Binder Design Against the DUF2283 Domain-Containing Protein from Microvirga

The target site sets a mixed chemical problem. Greasy side chains lie beside strands that carry arginines and glutamates close together, so a binder must cover the hydrophobic patch while placing each charge near its opposite and away from its like. The target is a DUF2283 domain-containing protein from Microvirga, and the binder is a 75-residue minibinder. All structures and outcomes here are computed, not measured, and whether any design really binds is unknown.

Target sequence: MRTARESITFDHPFSLTAVDKLQPAGTYAVDIDEELIEGLSFLVYRRIATTIYLPLHQGNHGSVQAIRVDPQELAAAHQETPPA

Starting design: SNAKYAEIRLLSVKPKKSKDPNRPGYYLELILKEKNGKEHIFYAPPPPPDLSSPKMRREIIEILTEYLRKILAKQ

Here is the predicted structure of the unmutated complex.
Amino acid sequence: MRTARESITFDHPFSLTAVDKLQPAGTYAVDIDEELIEGLSFLVYRRIATTIYLPLHQGNHGSVQAIRVDPQELAAAHQETPPA
Amino acid sequence: SNAKYAEIRLLSVKPKKSKDPNRPGYYLELILKEKNGKEHIFYAPPPPPDLSSPKMRREIIEILTEYLRKILAKQ
Repeated sequence: MRTARESITFDHPFSLTAVDKLQPAGTYAVDIDEELIEGLSFLVYRRIATTIYLPLHQGNHGSVQAIRVDPQELAAAHQETPPA
Repeated sequence: SNAKYAEIRLLSVKPKKSKDPNRPGYYLELILKEKNGKEHIFYAPPPPPDLSSPKMRREIIEILTEYLRKILAKQ
């Protein structure tokens, strides 16, 4: 298993099942846990878990809350864009 | 009634540019779809496999289907 640090950018507010509050638009750090699939002649990974880091204080980078989320839920929240 | 087996009927491949500094360059997003419509996404870093080869495509489908069956049996 390996972990990759990426960022995800929402151009709209979004919600996650694990967090009651609506999250503002912005760019968030995520950690992506991946598992190597054995048996192939080339490298293949499966994404098994994602952790998104949400600030505890809006606009403050000092304190963050690590939230484990379903990778499919996060992708769906990212794709949901309200009109206008 | 159907068994609980994953039946993989579709392989879709999408190249994507990595934003991870530990994995620079392009990678392939491999999508396997179950008969019931559920999708499973896998990632292959460069170099890409020869996807024009029917043998390679069969190997990918067989190995990933077996992996999925193993993890689904644990649920």

The starting design is the first incumbent. In its modelled interface, F42 on binder strand 3 packs against target I37, V44 and R46, while neighbouring Y43 pairs backbone to backbone with target Y45. Helix 1 adds M56, I60, I63, L64 and Y67. Loop residue R23 forms salt bridges with target E6 and E34 but also lies near target R2.

1. The first candidate combines the edits P21A, F42I and L64K. Its engagement with the target likely fades, and by a large margin, so the incumbent stays. In the incumbent, F42 packs on target I37, V44 and R46, L64 on helix 1 packs on target I37, and loop residue P21 has no steady contact. The candidate's pose is too uncertain to read new contacts. Lysine's charge probably suits the greasy spot at 64 poorly, but the three edits cannot be separated.

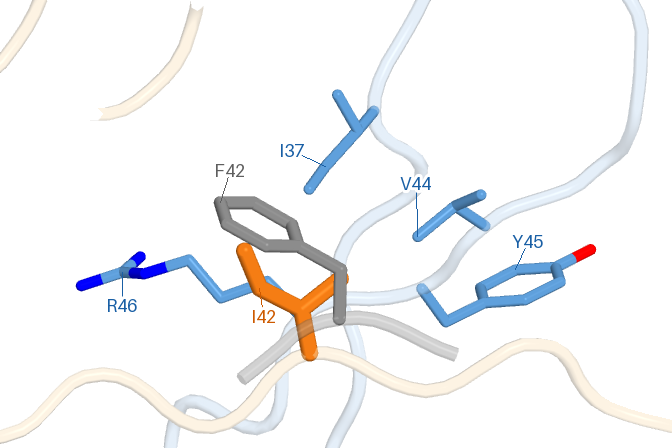
F42I in close-up, with the old side chain gray, the new one orange and target residues I37, V44, Y45 and R46 blue. Each close-up shows one of several predicted models, with close polar atoms joined by dashes; the text follows the consensus of the predictions, so the two can differ.

2. The next candidate carries A44G and L68M. Together they are predicted to weaken binding, and the incumbent is kept. A44, on strand 3, packs on target F42; L68, on helix 1, only grazes target R46. No reliable pose emerges for the pair. Glycine has no side chain to offer target F42, which may contribute.

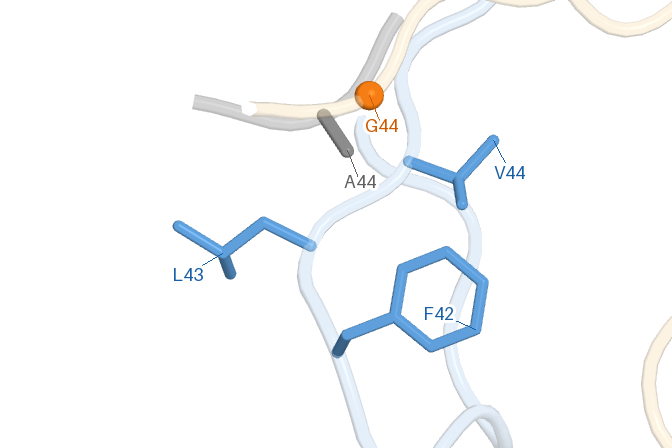
A44G in close-up, with target residues F42, L43 and V44.

3. Here the edits are E39D, F42V and Y67K. The interface with the target is plausibly less stable, and the incumbent remains. E39 makes only slight contact with target Q72, whereas F42 packs on target I37, V44 and R46. Y67, on helix 1, hydrogen-bonds to target E35 and packs on E35, I37 and R46. The new contacts cannot be trusted, but valine and lysine both give up aromatic rings, a likely loss of packing.

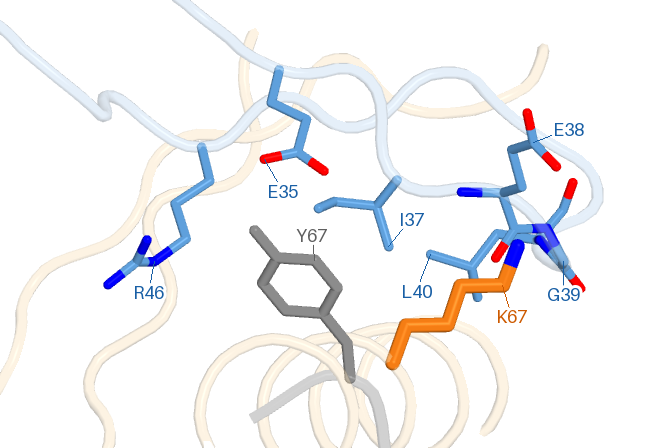
Y67K laid onto the earlier design's pose, with target residues E35, I37, E38, G39, L40 and R46.

4. This candidate joins F42V, Y43I and P49F. Predicted affinity for the target: greatly reduced, so nothing is carried forward. F42 and loop residue P49 pack on the target's hydrophobic residues, P49 against target F42. Y43 packs on target R47 and pairs through its backbone with target Y45. The model finds no dependable arrangement for the replacements. Smaller aliphatic side chains at 42 and 43 probably cover less surface, though P49F confounds the reading.

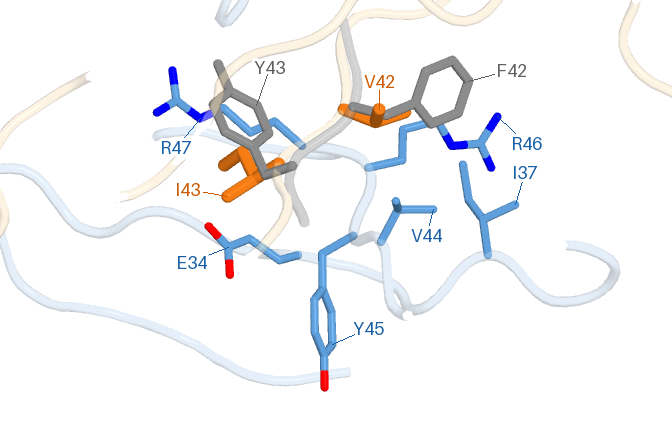
Y43I and F42V in close-up, with target residues E34, I37, V44, Y45, R46 and R47.

5. Two helix 1 edits, I60V and Y67W, come together. The candidate's engagement with the target likely fades, and the incumbent holds. I60 packs on target F42, and Y67 combines a hydrogen bond to target E35 with packing on E35, I37 and R46. The replacement contacts are unresolved. Tryptophan keeps an aromatic surface but lacks tyrosine's hydroxyl, a possible cost; valine is also smaller than isoleucine.

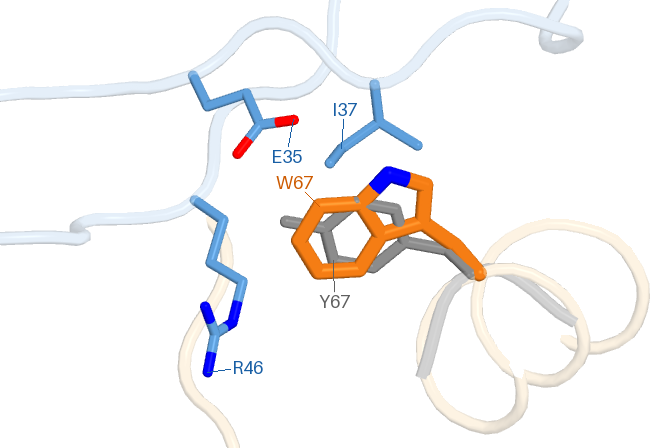
Y67W laid onto the earlier design's pose, with target residues E35, I37 and R46.

6. I60L now accompanies Y67W. The pair is predicted to weaken binding, leaving the incumbent in place. The same two contacts are at stake: I60 against target F42, and Y67 against target E35, I37 and R46. Leucine matches isoleucine in size, so loss of bulk at 60 is an unlikely explanation here. The missing hydroxyl at 67 remains a candidate cause, but the uncertain pose does not confirm it.

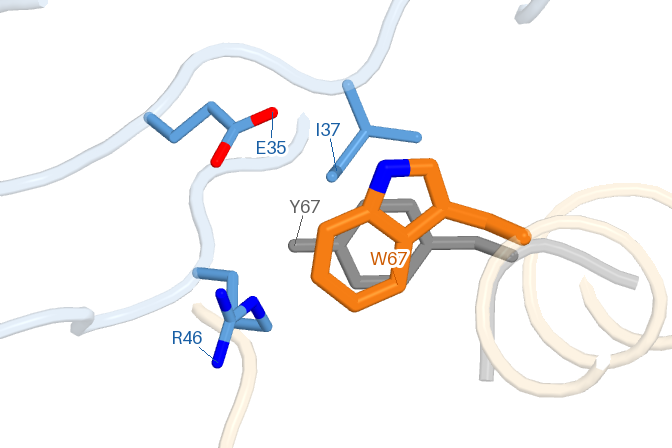
Y67W in close-up, with target residues E35, I37 and R46.

7. The edits are A44G and Y67F. The interface with the target is plausibly less stable, and the incumbent is unchanged. A44 packs on target F42, while Y67 bonds to target E35 and packs nearby. Phenylalanine retains the ring but not the hydroxyl, so it cannot keep that hydrogen bond; glycine removes the small side chain at 44. Either could matter, and the model gives no firm pose to decide between them.

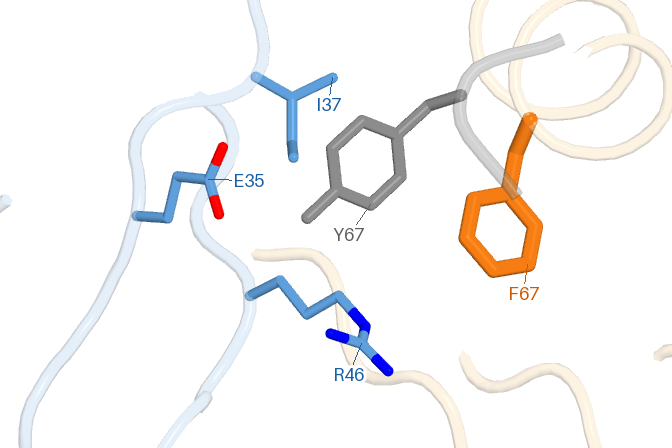
Y67F laid onto the earlier design's pose, with target residues E35, I37 and R46.

8. This candidate pairs A44I on strand 3 with P45E in the loop that follows. Predicted affinity for the target: greatly improved, so both edits carry forward in a new incumbent. I44 still packs on target F42. P45 had packed on target L43 and Y45; E45 keeps the Y45 packing, pairs by backbone with L43 and adds a salt bridge with target R2. Elsewhere, D20 hydrogen-bonds to the backbone of target R5. Opposite charges at E45 and R2 plausibly help, but the gain belongs to the pair.

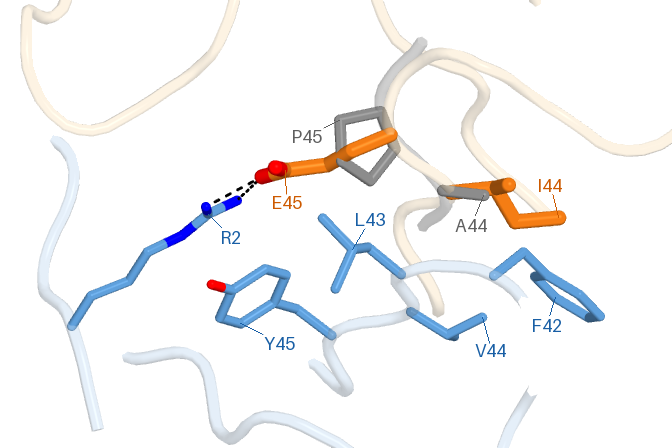
P45E and A44I in close-up, with target residues R2, F42, L43, V44 and Y45.

9. On the new incumbent, the edits are K38N and Y43F, both on strand 3. The candidate's engagement with the target likely fades, strongly, and the incumbent stays. K38 had little contact with target Q72, and N38 has no steady one. F43 keeps its packing on target E34 and R47 and its backbone pairing with Y45, but loses tyrosine's hydrogen bond to R47, as expected without a hydroxyl. N22's hydrogen bonds to target R2 and T3 also disappear.

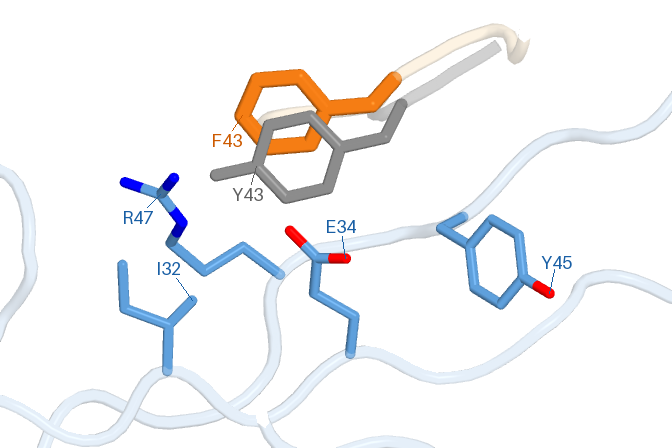
Y43F in close-up, with target residues I32, E34, Y45 and R47.

10. G37H, E45M and P49F are made together. They are predicted to weaken binding severely, and the incumbent is retained. G37 offers a backbone hydrogen bond to target Q72, E45 holds the salt bridge with target R2, and P49 packs on target F42. The new pose is not trustworthy. Methionine is uncharged and cannot replace the salt bridge, a likely part of the loss, although three edits are mixed.

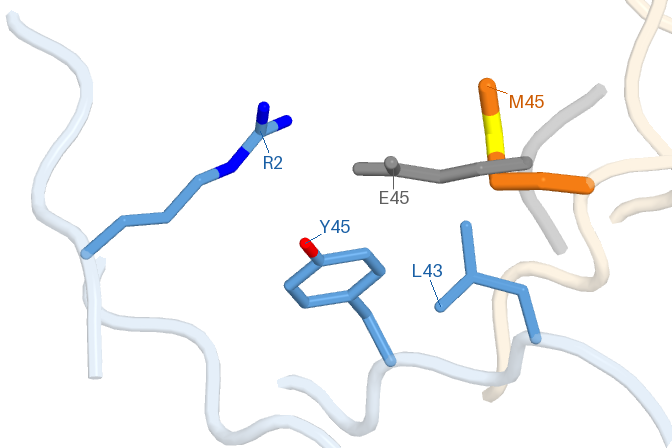
E45M in close-up, with target residues R2, L43 and Y45.

11. The candidate takes R23Q, Y67P and L68R. The interface with the target is plausibly far less stable, and the incumbent persists. R23 had salt bridges with target E6 and E34 despite its closeness to R2, and Y67 packed on target I37 and R46. The binder shifts, and none of the three new residues holds a steady contact. Proline fits poorly within a helix, which may explain part of this.

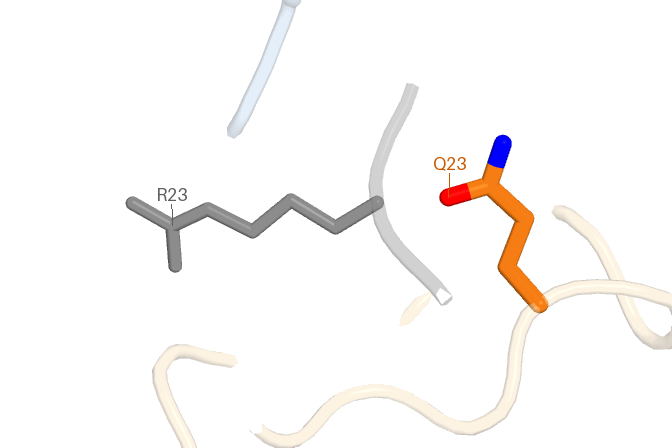
R23Q, with the old binder laid onto the new pose and no target residue close enough to be drawn.

12. E39Q, I44E and L68I form the next set. Predicted affinity for the target: greatly reduced, with no change of incumbent. E39 packs on target Q72 and hydrogen-bonds to it through its backbone; I44 packs on target F42; L68 has only marginal contact with R46. The replacements have no dependable placement. Putting a charged glutamate where isoleucine meets a phenylalanine is a plausible fault, though not an isolated one.

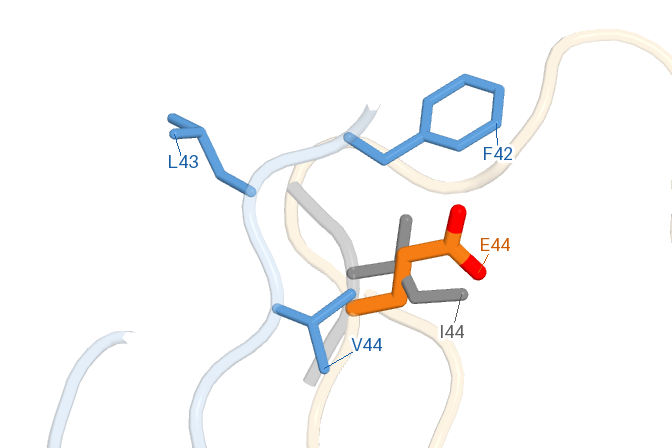
I44E in close-up, with target residues F42, L43 and V44.

13. Y43R and I44A are tried side by side. The candidate's engagement with the target likely fades, and heavily; the incumbent stands. R43 gains a salt bridge with target E6 and keeps the backbone pairing with Y45, but loses contact with R47 and sits near R2. A44 still packs on target F42. D20 and N22 lose their hydrogen bonds to target R5 and R2. With R23 still present, positive charge may be crowding around R2, but this remains uncertain.

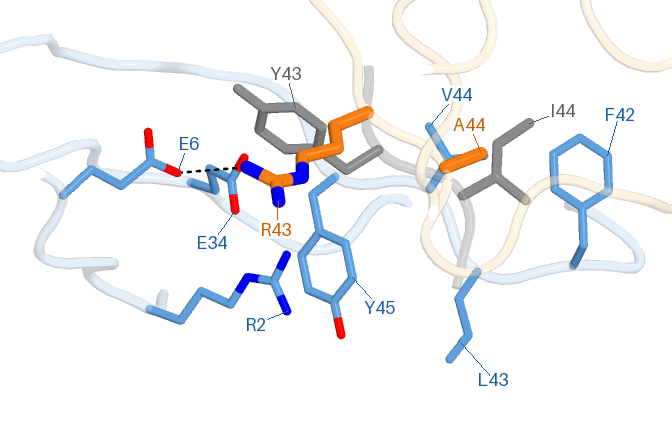
Y43R and I44A in close-up, with target residues R2, E6, E34, F42, L43, V44 and Y45.

14. Three helix 1 edits, L64M, Y67F and L68N, are combined. They are predicted to weaken binding greatly, so the incumbent is kept. Y67 packs on target I37 and R46, while L64 and L68 have only light contacts. No clear pose replaces them. Asparagine's polarity may be unhelpful at 68, but the contacts do not settle which edit is responsible.

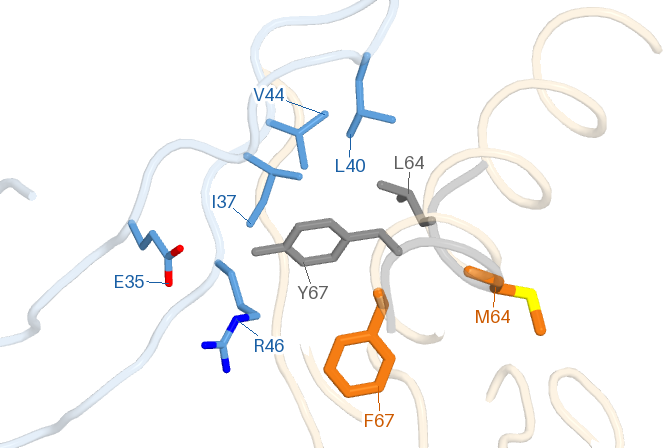
Y67F and L64M in close-up, with target residues E35, I37, L40, V44 and R46.

15. The edits are K19E and R23L in the loop and Y43R on strand 3. The interface with the target is plausibly far more stable, and all three carry forward in a new incumbent. E19, where lysine had no steady contact, hydrogen-bonds to target S7, although it lies near like-charged E6. L23 gives up R23's salt bridges but packs on target R2 and A4. R43 takes up salt bridges with the same E6 and E34. Moving the positive charge from 23 to 43 may relieve crowding at R2; the edits are not separable.

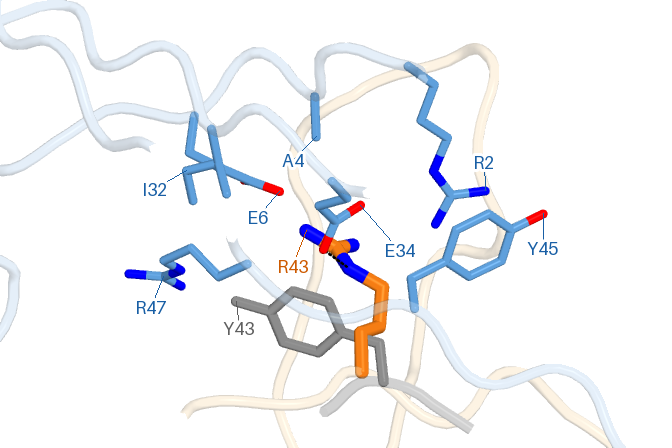
Y43R in close-up, with target residues R2, A4, E6, I32, E34, Y45 and R47.

16. On this incumbent, E39Q joins Y67W. Predicted affinity for the target: greatly reduced, and the incumbent remains. Q39 still packs on target Q72 but loses the backbone hydrogen bond; W67 still packs on target I37 and R46 but loses the bond to E35. Contacts from S18 and E19 to target E6 also vanish. Packing alone evidently does not preserve the prediction, and tryptophan's missing hydroxyl is one likely reason.

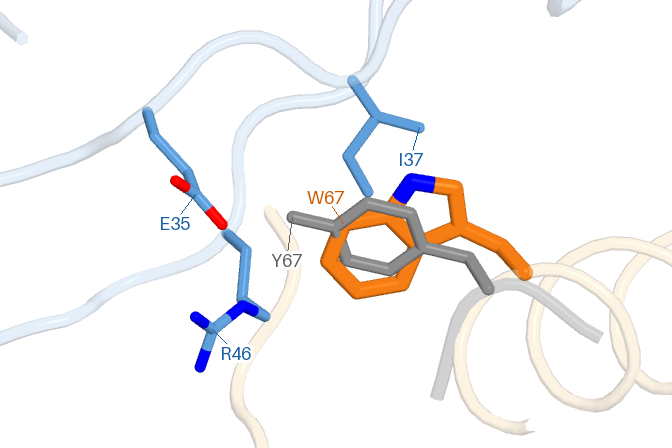
Y67W in close-up, with target residues E35, I37 and R46.

17. I44A and I63S are introduced together. The candidate's engagement with the target likely fades by a wide margin, and the incumbent stays. I44 packs on target F42 and V44, and I63, on helix 1, packs on target L40. Alanine and serine each leave only faint contact, consistent with smaller side chains covering less greasy surface. R43 also loses its salt bridge with target E6.

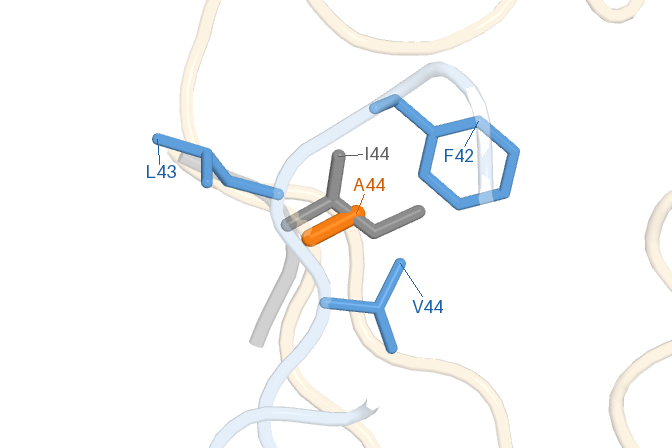
I44A in close-up, with target residues F42, L43 and V44.

18. E39Q, I44A and Y67W are combined. They are predicted to weaken binding strongly, and the incumbent is not replaced. The positions at stake contact target Q72 from E39, F42 and V44 from I44, and E35, I37 and R46 from Y67. The pose is too unsure to show what survives. Reduced bulk at 44 and the absent hydroxyl at 67 are both plausible contributors.

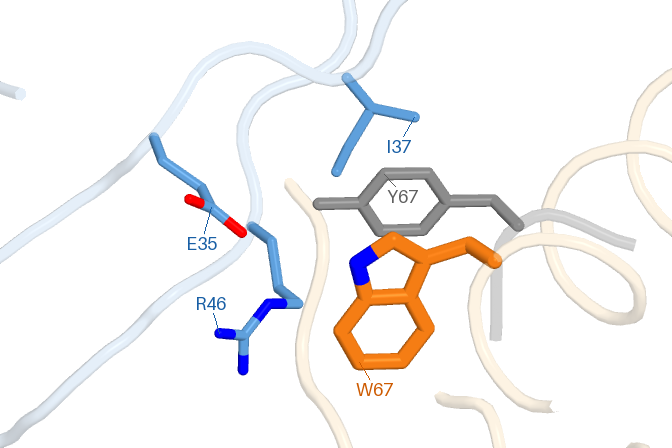
Y67W in close-up, with target residues E35, I37 and R46.

The overall best is therefore the starting design with K19E, R23L, Y43R, A44I and P45E, predicted to be far better than the start.

Best design: SNAKYAEIRLLSVKPKKSEDPNLPGYYLELILKEKNGKEHIFRIEPPPPDLSSPKMRREIIEILTEYLRKILAKQ

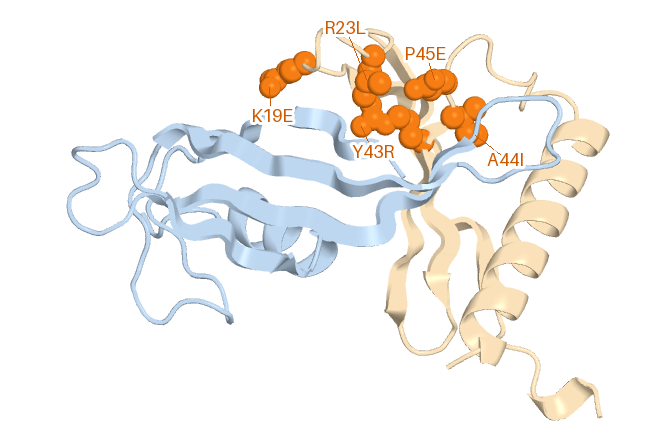
The whole final complex, with the target pale blue, the binder pale orange and side chains that differ from the start shown as orange spheres.

What this target wants from a binder is, in these predictions, a greasy core flanked by well-placed charges. Every candidate changes more than one residue, so each lesson is provisional.

At the core, the predictions favor phenylalanine at 42, against target I37, V44 and R46; candidates with isoleucine or valine there all fall behind. Position 44 favors isoleucine against target F42, while glycine, alanine and glutamate appear only in losing combinations. On helix 1, I60 and I63 supply further hydrophobic cover. Tyrosine at 67 offers both a ring and a hydroxyl, and no candidate replacing it with phenylalanine, tryptophan, lysine or proline advances.

Around the core, the predictions favor glutamate at 45 to meet target R2, and arginine at 43 to meet E6 and E34. That arginine succeeds alongside L23 and E19 but not in the candidate that retains R23 and K19 and also carries I44A, so its surroundings probably matter. E39 is best left alone, since candidates with aspartate or glutamine there also lose.

The predictions advise against trimming the greasy contacts, placing charge against target F42, putting proline within helix 1, or gathering positive charge around target R2.